The target is a ribosomal subunit interface protein from Gammaproteobacteria, or possibly one domain of it: MINITSKQFNVTDSIRERLNSRFEKLAKHEVPLNTPHVIITQERQQFKIEATVNIANGKLFAQAKAEDLYVAITALGQKLERQLNKQTHKAESSRRQRPVFEEPEEITDEAAA

The starting binder is an antibody Fv: VH: QVQLQESGPGLVKPSETLSLTCTVSGFSDSYYRLHWVRQAPGKGLEWLGVITNQGEISYNTPFTSRLTISVDTSKNQFSLKLSSVTAADTAVYYCARRDIFGNYHWGQGTLVTVSS VL: EIVLTQSPDFQSVTPKEKVTITCRASQSVGNLLHWYQQKPDQSPKLLIKHAEVLVSGIPSRFSGSGSGTDFTLTINSLEAEDAATYYCQQSTGMSLTFGQGTKLEIK

Predicted complex (target, then binder):
């Protein structure tokens, strides 16, 4: 289901399982997530992870950086979840617009376990 | 599953070079940080050095003149050479791998005794 | 150079009691602080990663907390098999640094 791209290392089953687990949590928001595409890049001692996800009324985009991919994936999931919460509140209270991509990554890294 | 196994001589004479090999299996994602760590009898853990999949090497300062770390991925081998050993280098030597998720996987360790 | 200082160095504890071990870093390590258990003649075993994350297969009586410079490992309801030496370890950058260790014995 998730399309995962990296040029620097093989995308193993464990990487897929970790990302699937995070996206399964997002699915609990009752918003269909279409064509998730995840790009993982290694830069010296850090990982950058980016996600683009189609939803009914737009796209979600988020990115995170961390020294461990576990931390980066967790932060990515949290950022996507915040965006989904905004989309659901907008859908409930508004009748005149579509959700748009709105997550720049200037928010501090909140790597929680 | 990632598995690590240290091997080498159990006894090394003073002033000679201690040579160890760690066989590492399960390198499916091509990512690694491979460490050597040792523990003298009754003492704590002492980090020796690291080599990464991007070719970066770093040694703990006391060992920079005596320690060489290398990897041969075609043979799944991670190696240590420590020159000019003394009795103070008697320890259990561990290889360890930090994986892409920040988990550490340790070998069983091998005791090296430096004695005449 | 980051120095990790554990407290206490040694603790003798009755089974079923709560045990707390602390680790203080000389400078911030964020959440890149990990806890190990080591029994005699065994390699170190990872218990907690990233300060708070319990490793798969580790009993739930183990937990970790903290960030920055002050970290705690907690064992709720100590069991006899938990007698061991415990180490904290940081992983910022390329190097590893270990605390001096905390030895737990069972009364």
């Amino acid at each position: 289901m998730i399309n995962i791209t990296s040029k620097q290392f093989n995308v193993t089953d464990s990487i897929r399982e970790r990302l699937n687990s995070r996206f399964e949590k997002l699915a609990k928001h009752e918003v269909p997530l279409n064509t998730p595409h995840v790009i993982i890049t290694q830069e010296r001692q850090q990982f950058k992870i980016e996600a683009t996800v189609n939803i009914a009324n737009g796209k979600l985009f988020a990115q995170a950086k961390a020294e461990d991919l576990y931390v980066a994936i967790t932060a990515l999931g949290q950022k996507l979840e915040r965006q989904l919460n905004k989309q659901t509140h907008k859908a409930e209270s508004s009748r005149r617009q579509r959700p748009v991509f709105e997550e720049p990554e200037e928010i501090t890294d909140e790597a929680a376990a | 599953q990632v598995q690590l196994q240290e091997s080498g001589p159990g006894l090394v004479k003073p002033s000679e070079t201690l040579s160890l090999t760690c066989t590492v299996s399960g390198f499916s994602d091509s990512y690694y940080r491979l460490h050597w760590v040792r523990q003298a009898p009754g003492k704590g853990l002492e980090w020796l050095g690291v080599i990464t999949n991007q070719g970066e090497i770093s040694y703990n300062t006391p060992f920079t003149s005596r320690l060489t770390i290398s990897v041969d991925t075609s043979k799944n081998q991670f190696s240590l050479k420590l020159s000019s050993v003394t009795a103070a280098d008697t320890a259990v030597y561990y290889c360890a791998r930090r994986d892409i998720f920040g988990n550490y996987h340790w070998g069983q360790g091998t005791l090296v005794t430096v004695s005449s | 150079e980051i120095v990790l200082t554990q407290s206490p160095d040694f603790q003798s504890v009755t089974p079923k009691e709560k045990v707390t071990i602390t680790c203080r870093a000389s400078q911030s390590v964020g959440n890149l602080l990990h806890w190990y258990q080591q029994k005699p003649d065994q390699s170190p075993k990872l218990l907690i990663k990233h300060a708070e994350v319990l490793v798969s297969g580790i009993p739930s009586r183990f937990s970790g907390s903290g960030s920055g410079t002050d970290f705690t490992l907690t064992i709720n309801s100590l069991e006899a098999e938990d007698a061991a030496t415990y180490y904290c370890q940081q992983s910022t950058g390329m190097s590893l640094t270990f605390g001096q260790g905390t030895k737990l014995e069972i009364k």

The site combines a target loop and helix (F9 to R18), a strand and loop segment (Q42 to F47), and another loop and helix (E67 to V71). In the starting design, CDR-H3 lies against target F9, I15, F47 and L69, CDR-H1 and CDR-H2 approach target Q42, and VL covers target E67 to V71. Numbering is sequential along each chain. Binder residues carry the prefix VH or VL, and unprefixed residues belong to the target. All structures and effects described here are computational predictions, untested by experiment. Each step mutates the parent sequence, meaning the best design so far.

Step 1 is VH I100R + VL L32I + VL T92Y. In CDR-H3, VH I100 rests against target F9, F47 and L69 and shares a backbone hydrogen bond with L69. VL L32 contacts target E67, which VL T92 only grazes. For predicted binding, the combination is very harmful. No reliable pose emerges, plausibly because a charged arginine suits the hydrophobic patch poorly, although the VL mutations may contribute.

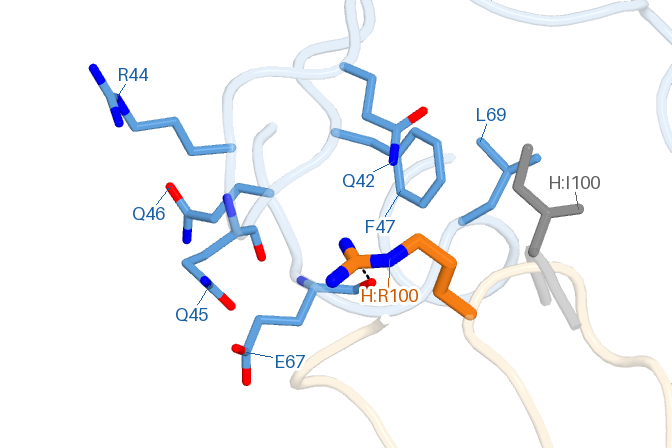
VH I100R is shown near target F47, E67 and L69, with the old side chain gray, the new one orange and target residues blue. Throughout, dashed lines are the polar contacts of just the one model drawn; the text counts only contacts that most of the models share.

Step 2 is VH S28T + VH D29L + VL G93K. The backbones of VH S28 (CDR-H1) and VL G93 (CDR-L3) hydrogen bond to target N10 and E67, respectively, while VH D29 skims F9, N10 and T12. For this variant, predicted binding is much lower. Its placement is uncertain. Replacing glycine may restrict the backbone that reaches E67, but that effect is not isolated.

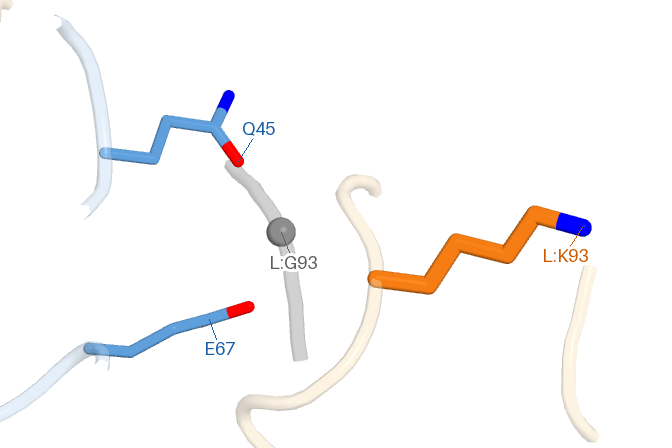
VL G93K is overlaid on the parent pose beside target Q45 and E67.

Step 3 is VH S30D, at a CDR-H1 serine in marginal contact with target F9 and N10. With this mutation, predicted affinity rises, and the variant becomes the parent sequence. The aspartate only brushes N10, so the contacts do not explain the gain.

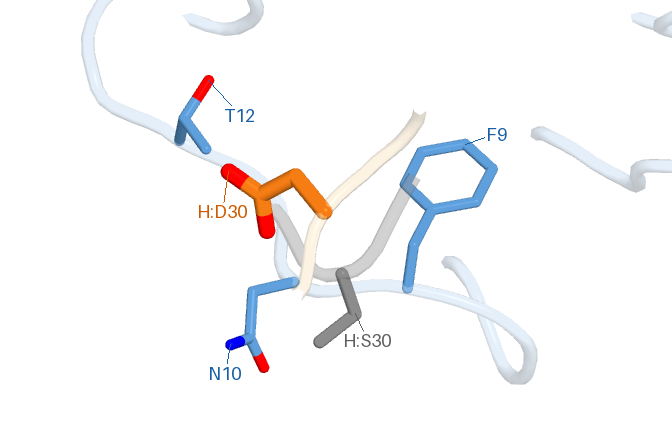
VH S30D is shown with target F9, N10 and T12.

Step 4 is VH R33W + VH F101A + VL H50D. VH R33 (CDR-H1) hydrogen bonds to the target Q45 backbone, and VH F101 (CDR-H3) nestles among S14, I15, R18, L69 and Y70. VL H50 (CDR-L2) hydrogen bonds to target D68 and lies against Y70 and V71. Relative to the parent sequence, this variant is predicted to be a much weaker binder. It has no dependable pose. Loss of the phenyl ring and repulsion between the new aspartate and D68 are both plausible causes.

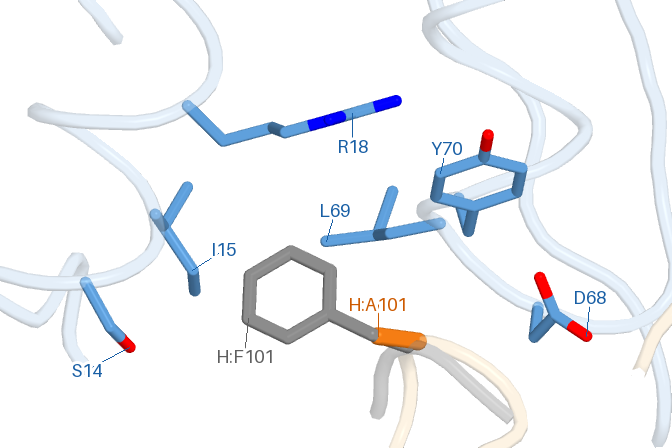
VH F101A is overlaid on the parent pose among target I15, R18, L69 and Y70.

Step 5 is VH Q54E + VH R98V + VL V53T. VH Q54 (CDR-H2) hydrogen bonds to target Q42, VH R98 (CDR-H3) forms a salt bridge with D68, and VL V53 (CDR-L2) leans on Y70. For modelled binding, these mutations are strongly detrimental. The complex is poorly defined. Removing a positive charge while adding a negative one may be unfavorable at a site containing E67 and D68.

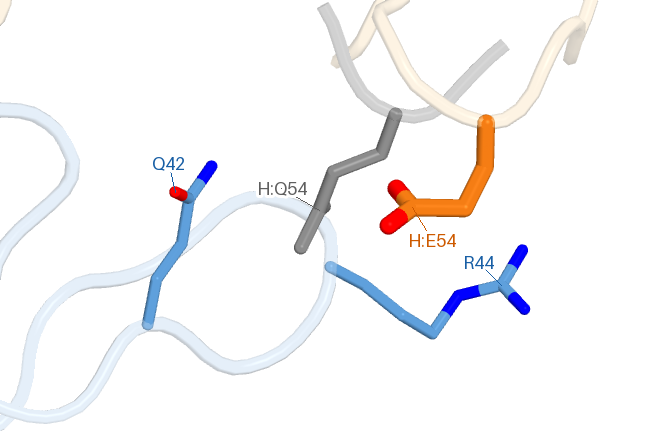
VH Q54E is overlaid on the parent pose near target Q42 and R44.

Step 6 is VH D30Q + VH F101Y + VL H50Y. VH D30 grazes target N10, VH F101 sits against the surface around I15 and L69, and VL H50 hydrogen bonds to D68. For this combination, computed binding is far lower. No pose can be trusted, perhaps because one or both tyrosines are too large for their surroundings.

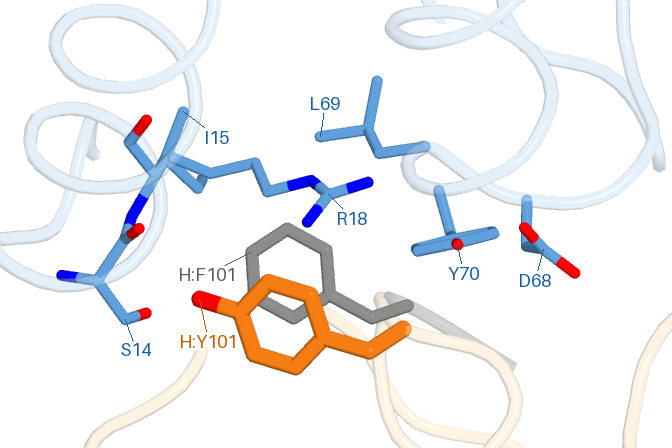
VH F101Y is overlaid on the parent pose among target S14, I15, R18 and L69.

Step 7 is VL H50R + VL G93Q, replacing the hydrogen bond partners of target D68 and E67, respectively. With this pair, predicted affinity falls sharply. The binding geometry is unresolved. Arginine would complement the charge of D68, so the cost may lie in losing the compact histidine ring or the flexible glycine.

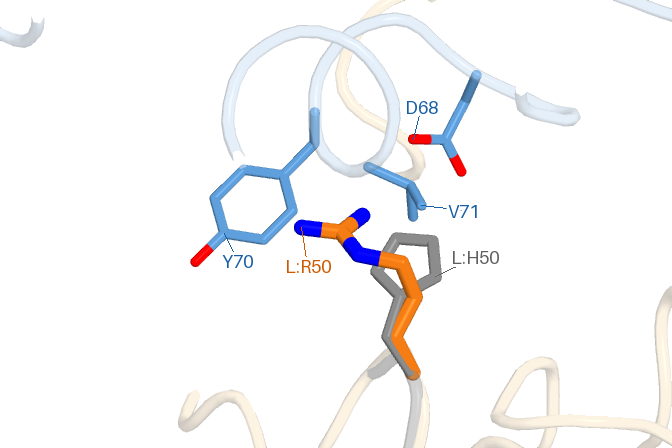
VL H50R is overlaid on the parent pose beside target D68, Y70 and V71.

Step 8 is VH D30N + VH R98V + VL M94L. VH D30 lies near target N10, VH R98 pairs with D68, and VL M94 (CDR-L3) rests on Q45. Compared with the parent sequence, the variant is a weaker predicted binder. VL L94 keeps the Q45 contact, but VH V98 has no persistent partner. New hydrogen bonds, from the VH S28 and VH D29 backbones to N10 and from VH N53 to Q42, apparently fail to offset the loss of the charged side chains.

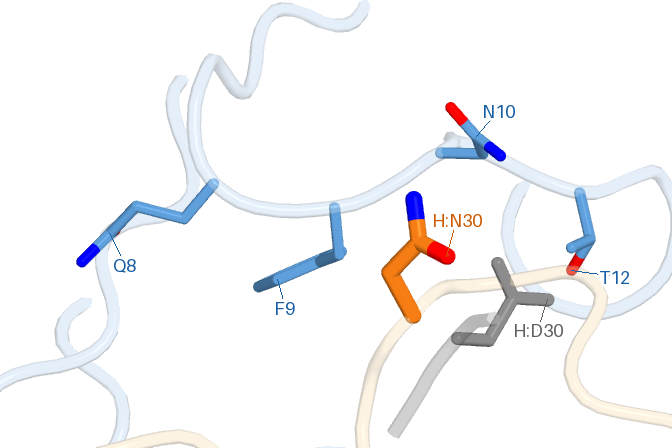
VH D30N is shown with target F9, N10 and T12.

Step 9 is VH D30S + VH Y31W + VL V53E. VH D30 borders target N10, its CDR-H1 neighbor VH Y31 lies against Q42 and F47, and VL V53 contacts Y70. For expected binding, the set is very harmful. No convincing pose remains. Reversing step 3 probably contributes, as may a charge beside Y70, and the effect of tryptophan cannot be separated from these.

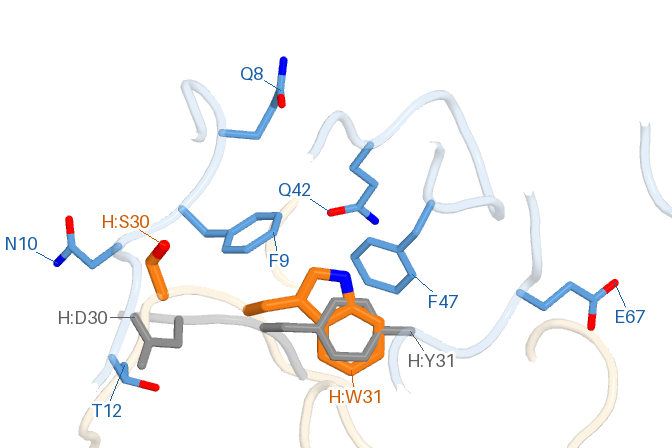
VH Y31W and VH D30S are shown with target F9, N10, Q42 and F47.

Step 10 is VH R98A + VH F101L + VL M94L. The original residues engage target D68, the surface around I15 and L69, and Q45, respectively. For this variant, predicted binding is lower. VH A98 makes no stable contact, VH L101 retains S14, L69 and Y70 but loses I15 and R18, and VL L94 stays on Q45. VH I100 picks up I15, and VH E56 gains a hydrogen bond to Q45 as VH R33 loses its own. The smaller CDR-H3 side chains are the likeliest cause.

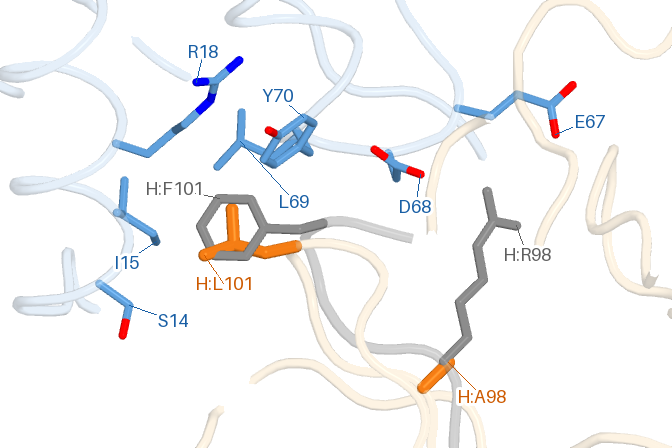
VH F101L and VH R98A are shown with target I15, R18, D68 and L69.

Step 11 is VH D30L, replacing the aspartate at the edge of target N10. With this mutation alone, modelled affinity falls. The leucine settles against F9, and hydrogen bonds form to N10, Q42 and the E67 backbone, while that from VH R33 to the Q45 backbone disappears. Added hydrophobic contact seems to be worth less here than a short acidic side chain.

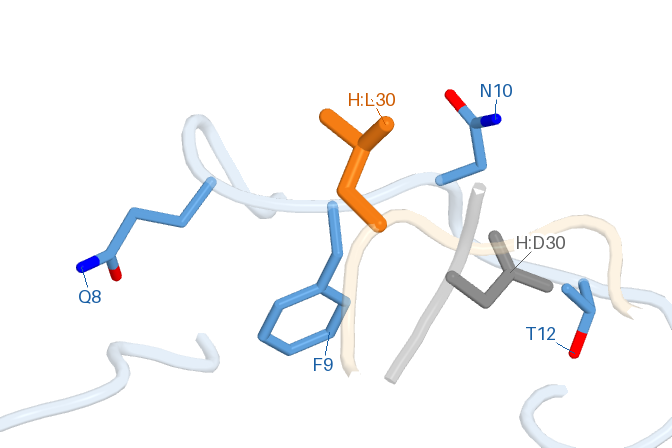
VH D30L is shown beside target F9, N10 and T12.

Step 12 is VH Y31F, which removes the hydroxyl from the ring lying against target Q42 and F47. As a variant of the parent sequence, it is predicted to be a far weaker binder. Phenylalanine keeps the same partners, so the contacts leave the loss unexplained. A polar group on the ring may matter beside Q42.

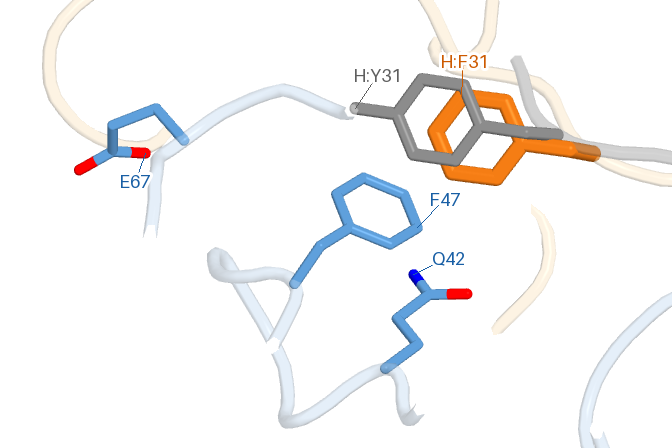
VH Y31F is shown with target Q42, F47 and E67.

Step 13 is VH Y31R + VL N31H + VL G93D. VH Y31 contacts target Q42 and F47, VL N31 (CDR-L1) just reaches V71, and the VL G93 backbone bonds to E67. For predicted binding, the combination is severely damaging. The Fv cannot be placed reliably. Possible causes include losing the aromatic ring at F47 and bringing an aspartate close to E67.

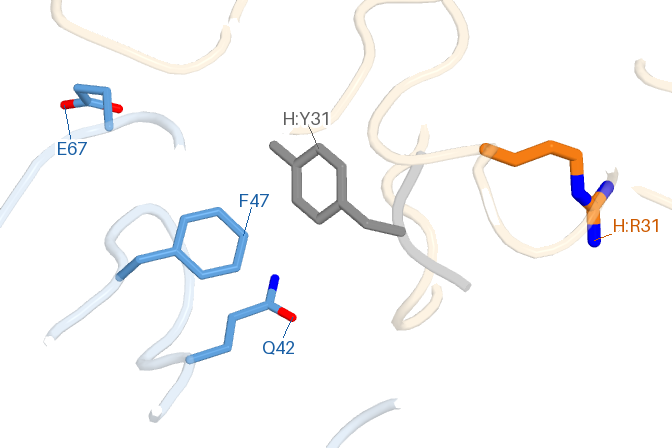
VH Y31R is overlaid on the parent pose near target Q42, F47 and E67.

Step 14 is VH F101I + VL N31S + VL L32I. VH F101 spans the target helices carrying I15 and L69, while in CDR-L1, VL N31 skims V71 and VL L32 rests on E67. For this set, computed binding is lower. VH I101 retains only R18 and Y70, VL S31 remains marginal, and VL I32 shifts to D68. VH I100 gains I15 but loses its backbone bond to L69, and the contacts of VH Y31 with Q42 and VH R33 with Q45 also lapse. A branched side chain replacing the flat ring may unseat CDR-H3.

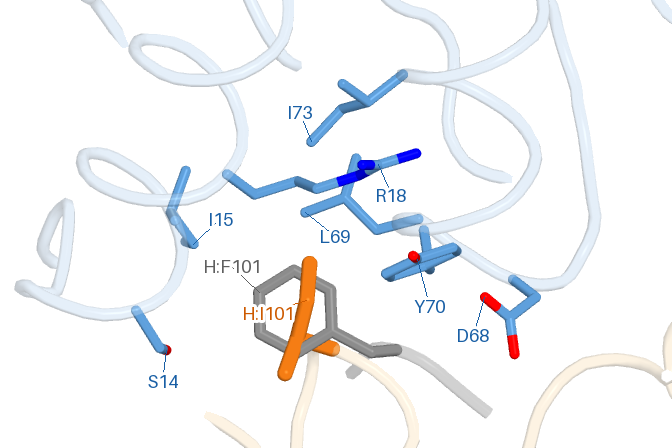
VH F101I is shown with target I15, R18, Y70 and I73.

Step 15 is VH F101I + VL V53T, at residues that both touch target Y70. With these mutations, predicted affinity falls steeply. Unlike in step 14, no clear pose survives. This suggests that polar threonine suits Y70 less well than valine, although the accompanying mutations differ between the steps.

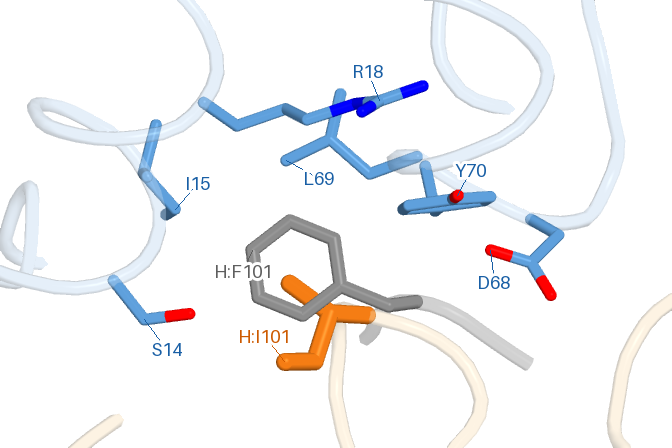
VH F101I is shown with target S14, R18, L69 and Y70.

Step 16 is VH Y31W + VL N31V. The tyrosine lies against target Q42 and F47, and the asparagine scarcely reaches V71. The variant is a stronger predicted binder than the parent sequence and replaces it. VH W31 keeps F47 and hydrogen bonds to Q42, while VL V31 makes nonpolar contact with target V71. VH D30 now rests on N10 and bonds to its backbone, and VH R33 switches from the backbone of Q45 to its side chain. Indole offers both an aromatic face and a hydrogen bond donor, which phenylalanine lacks, but either mutation could supply the gain. The loss in step 9 therefore probably depends on the mutations accompanying tryptophan there.

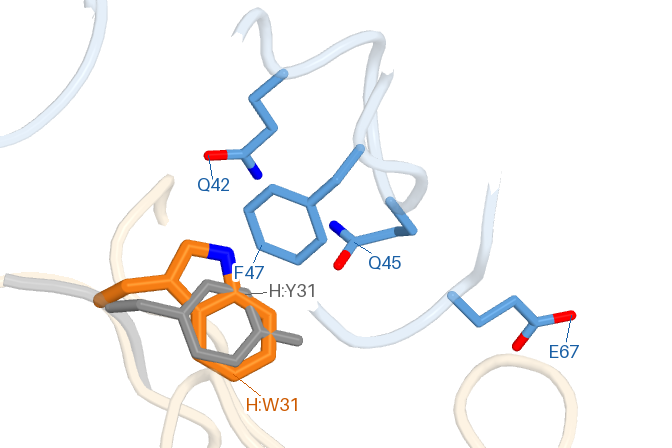
VH Y31W is shown with target Q42, Q45 and F47.

Step 17 is VH N103D + VL S91T + VL M94L. VH N103 (CDR-H3) has no lasting target contact, while in CDR-L3, VL S91 grazes E67 and VL M94 rests on Q45. For predicted binding, the combination is beneficial, and it is carried forward. VH D103 forms a salt bridge with target R18, and both VL positions keep their contacts. VH R98 trades its D68 salt bridge for a hydrogen bond to the E67 backbone, and VH F101 loses Y70. The new charge pair is a likely explanation, though it is not tested alone.

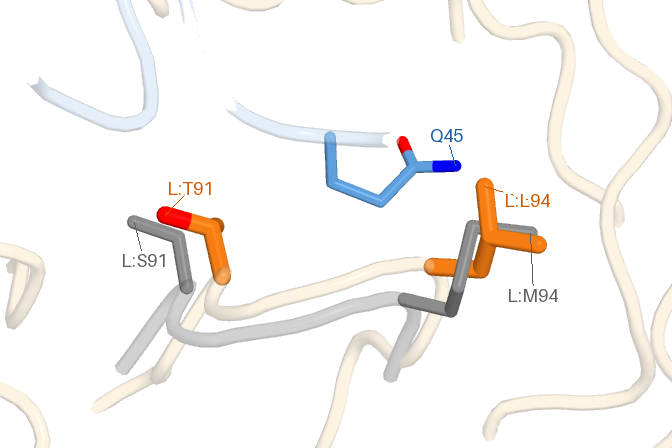
VL M94L and VL S91T are shown with target Q45.

The best design carries VH S30D + VH Y31W + VH N103D + VL N31V + VL S91T + VL M94L and is predicted to bind far better than the starting Fv, with a confidently modelled interface: VH: QVQLQESGPGLVKPSETLSLTCTVSGFSDDWYRLHWVRQAPGKGLEWLGVITNQGEISYNTPFTSRLTISVDTSKNQFSLKLSSVTAADTAVYYCARRDIFGDYHWGQGTLVTVSS VL: EIVLTQSPDFQSVTPKEKVTITCRASQSVGVLLHWYQQKPDQSPKLLIKHAEVLVSGIPSRFSGSGSGTDFTLTINSLEAEDAATYYCQQTTGLSLTFGQGTKLEIK

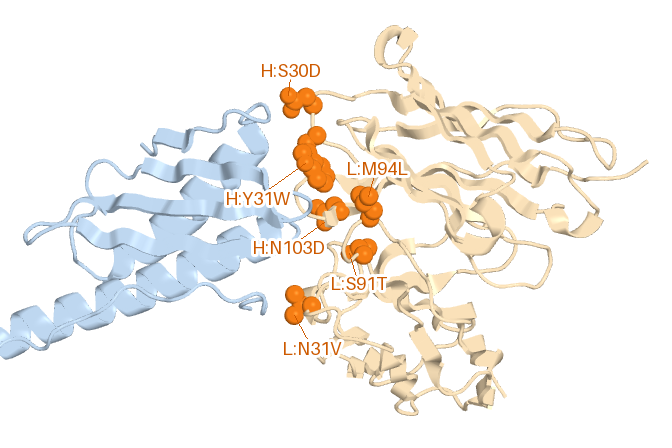
The whole final complex is shown with the target pale blue, the binder pale orange and side chains that differ from the start as orange spheres.

Against this target, the predictions favor a hydrophobic CDR-H3 center, with isoleucine at VH 100 against target F9, I15, F47 and L69, and phenylalanine at VH 101 against S14, I15, R18 and L69. Around it, they favor aspartate at VH 30 beside N10 and an aromatic hydrogen bond donor at VH 31 for Q42 and F47, the only positions probed by single mutations. The best design also uses arginines at VH 33 and VH 98 to reach Q45 and E67, and an acid at VH 103 opposite R18.

On VL, the favored arrangement has histidine at position 50 for target D68, glycine at 93 for the backbone bond to E67, valines at 31 and 53 against V71 and Y70, and leucines at 32 and 94 against E67 and Q45. The predictions disfavor leucine at VH 30 and phenylalanine at VH 31. On the less direct evidence of combined mutations, they also disfavor a charge at VH 100, a shorter residue at VH 98, a polar residue at VL 53, and each tested replacement of VH F101, VL H50 or VL G93.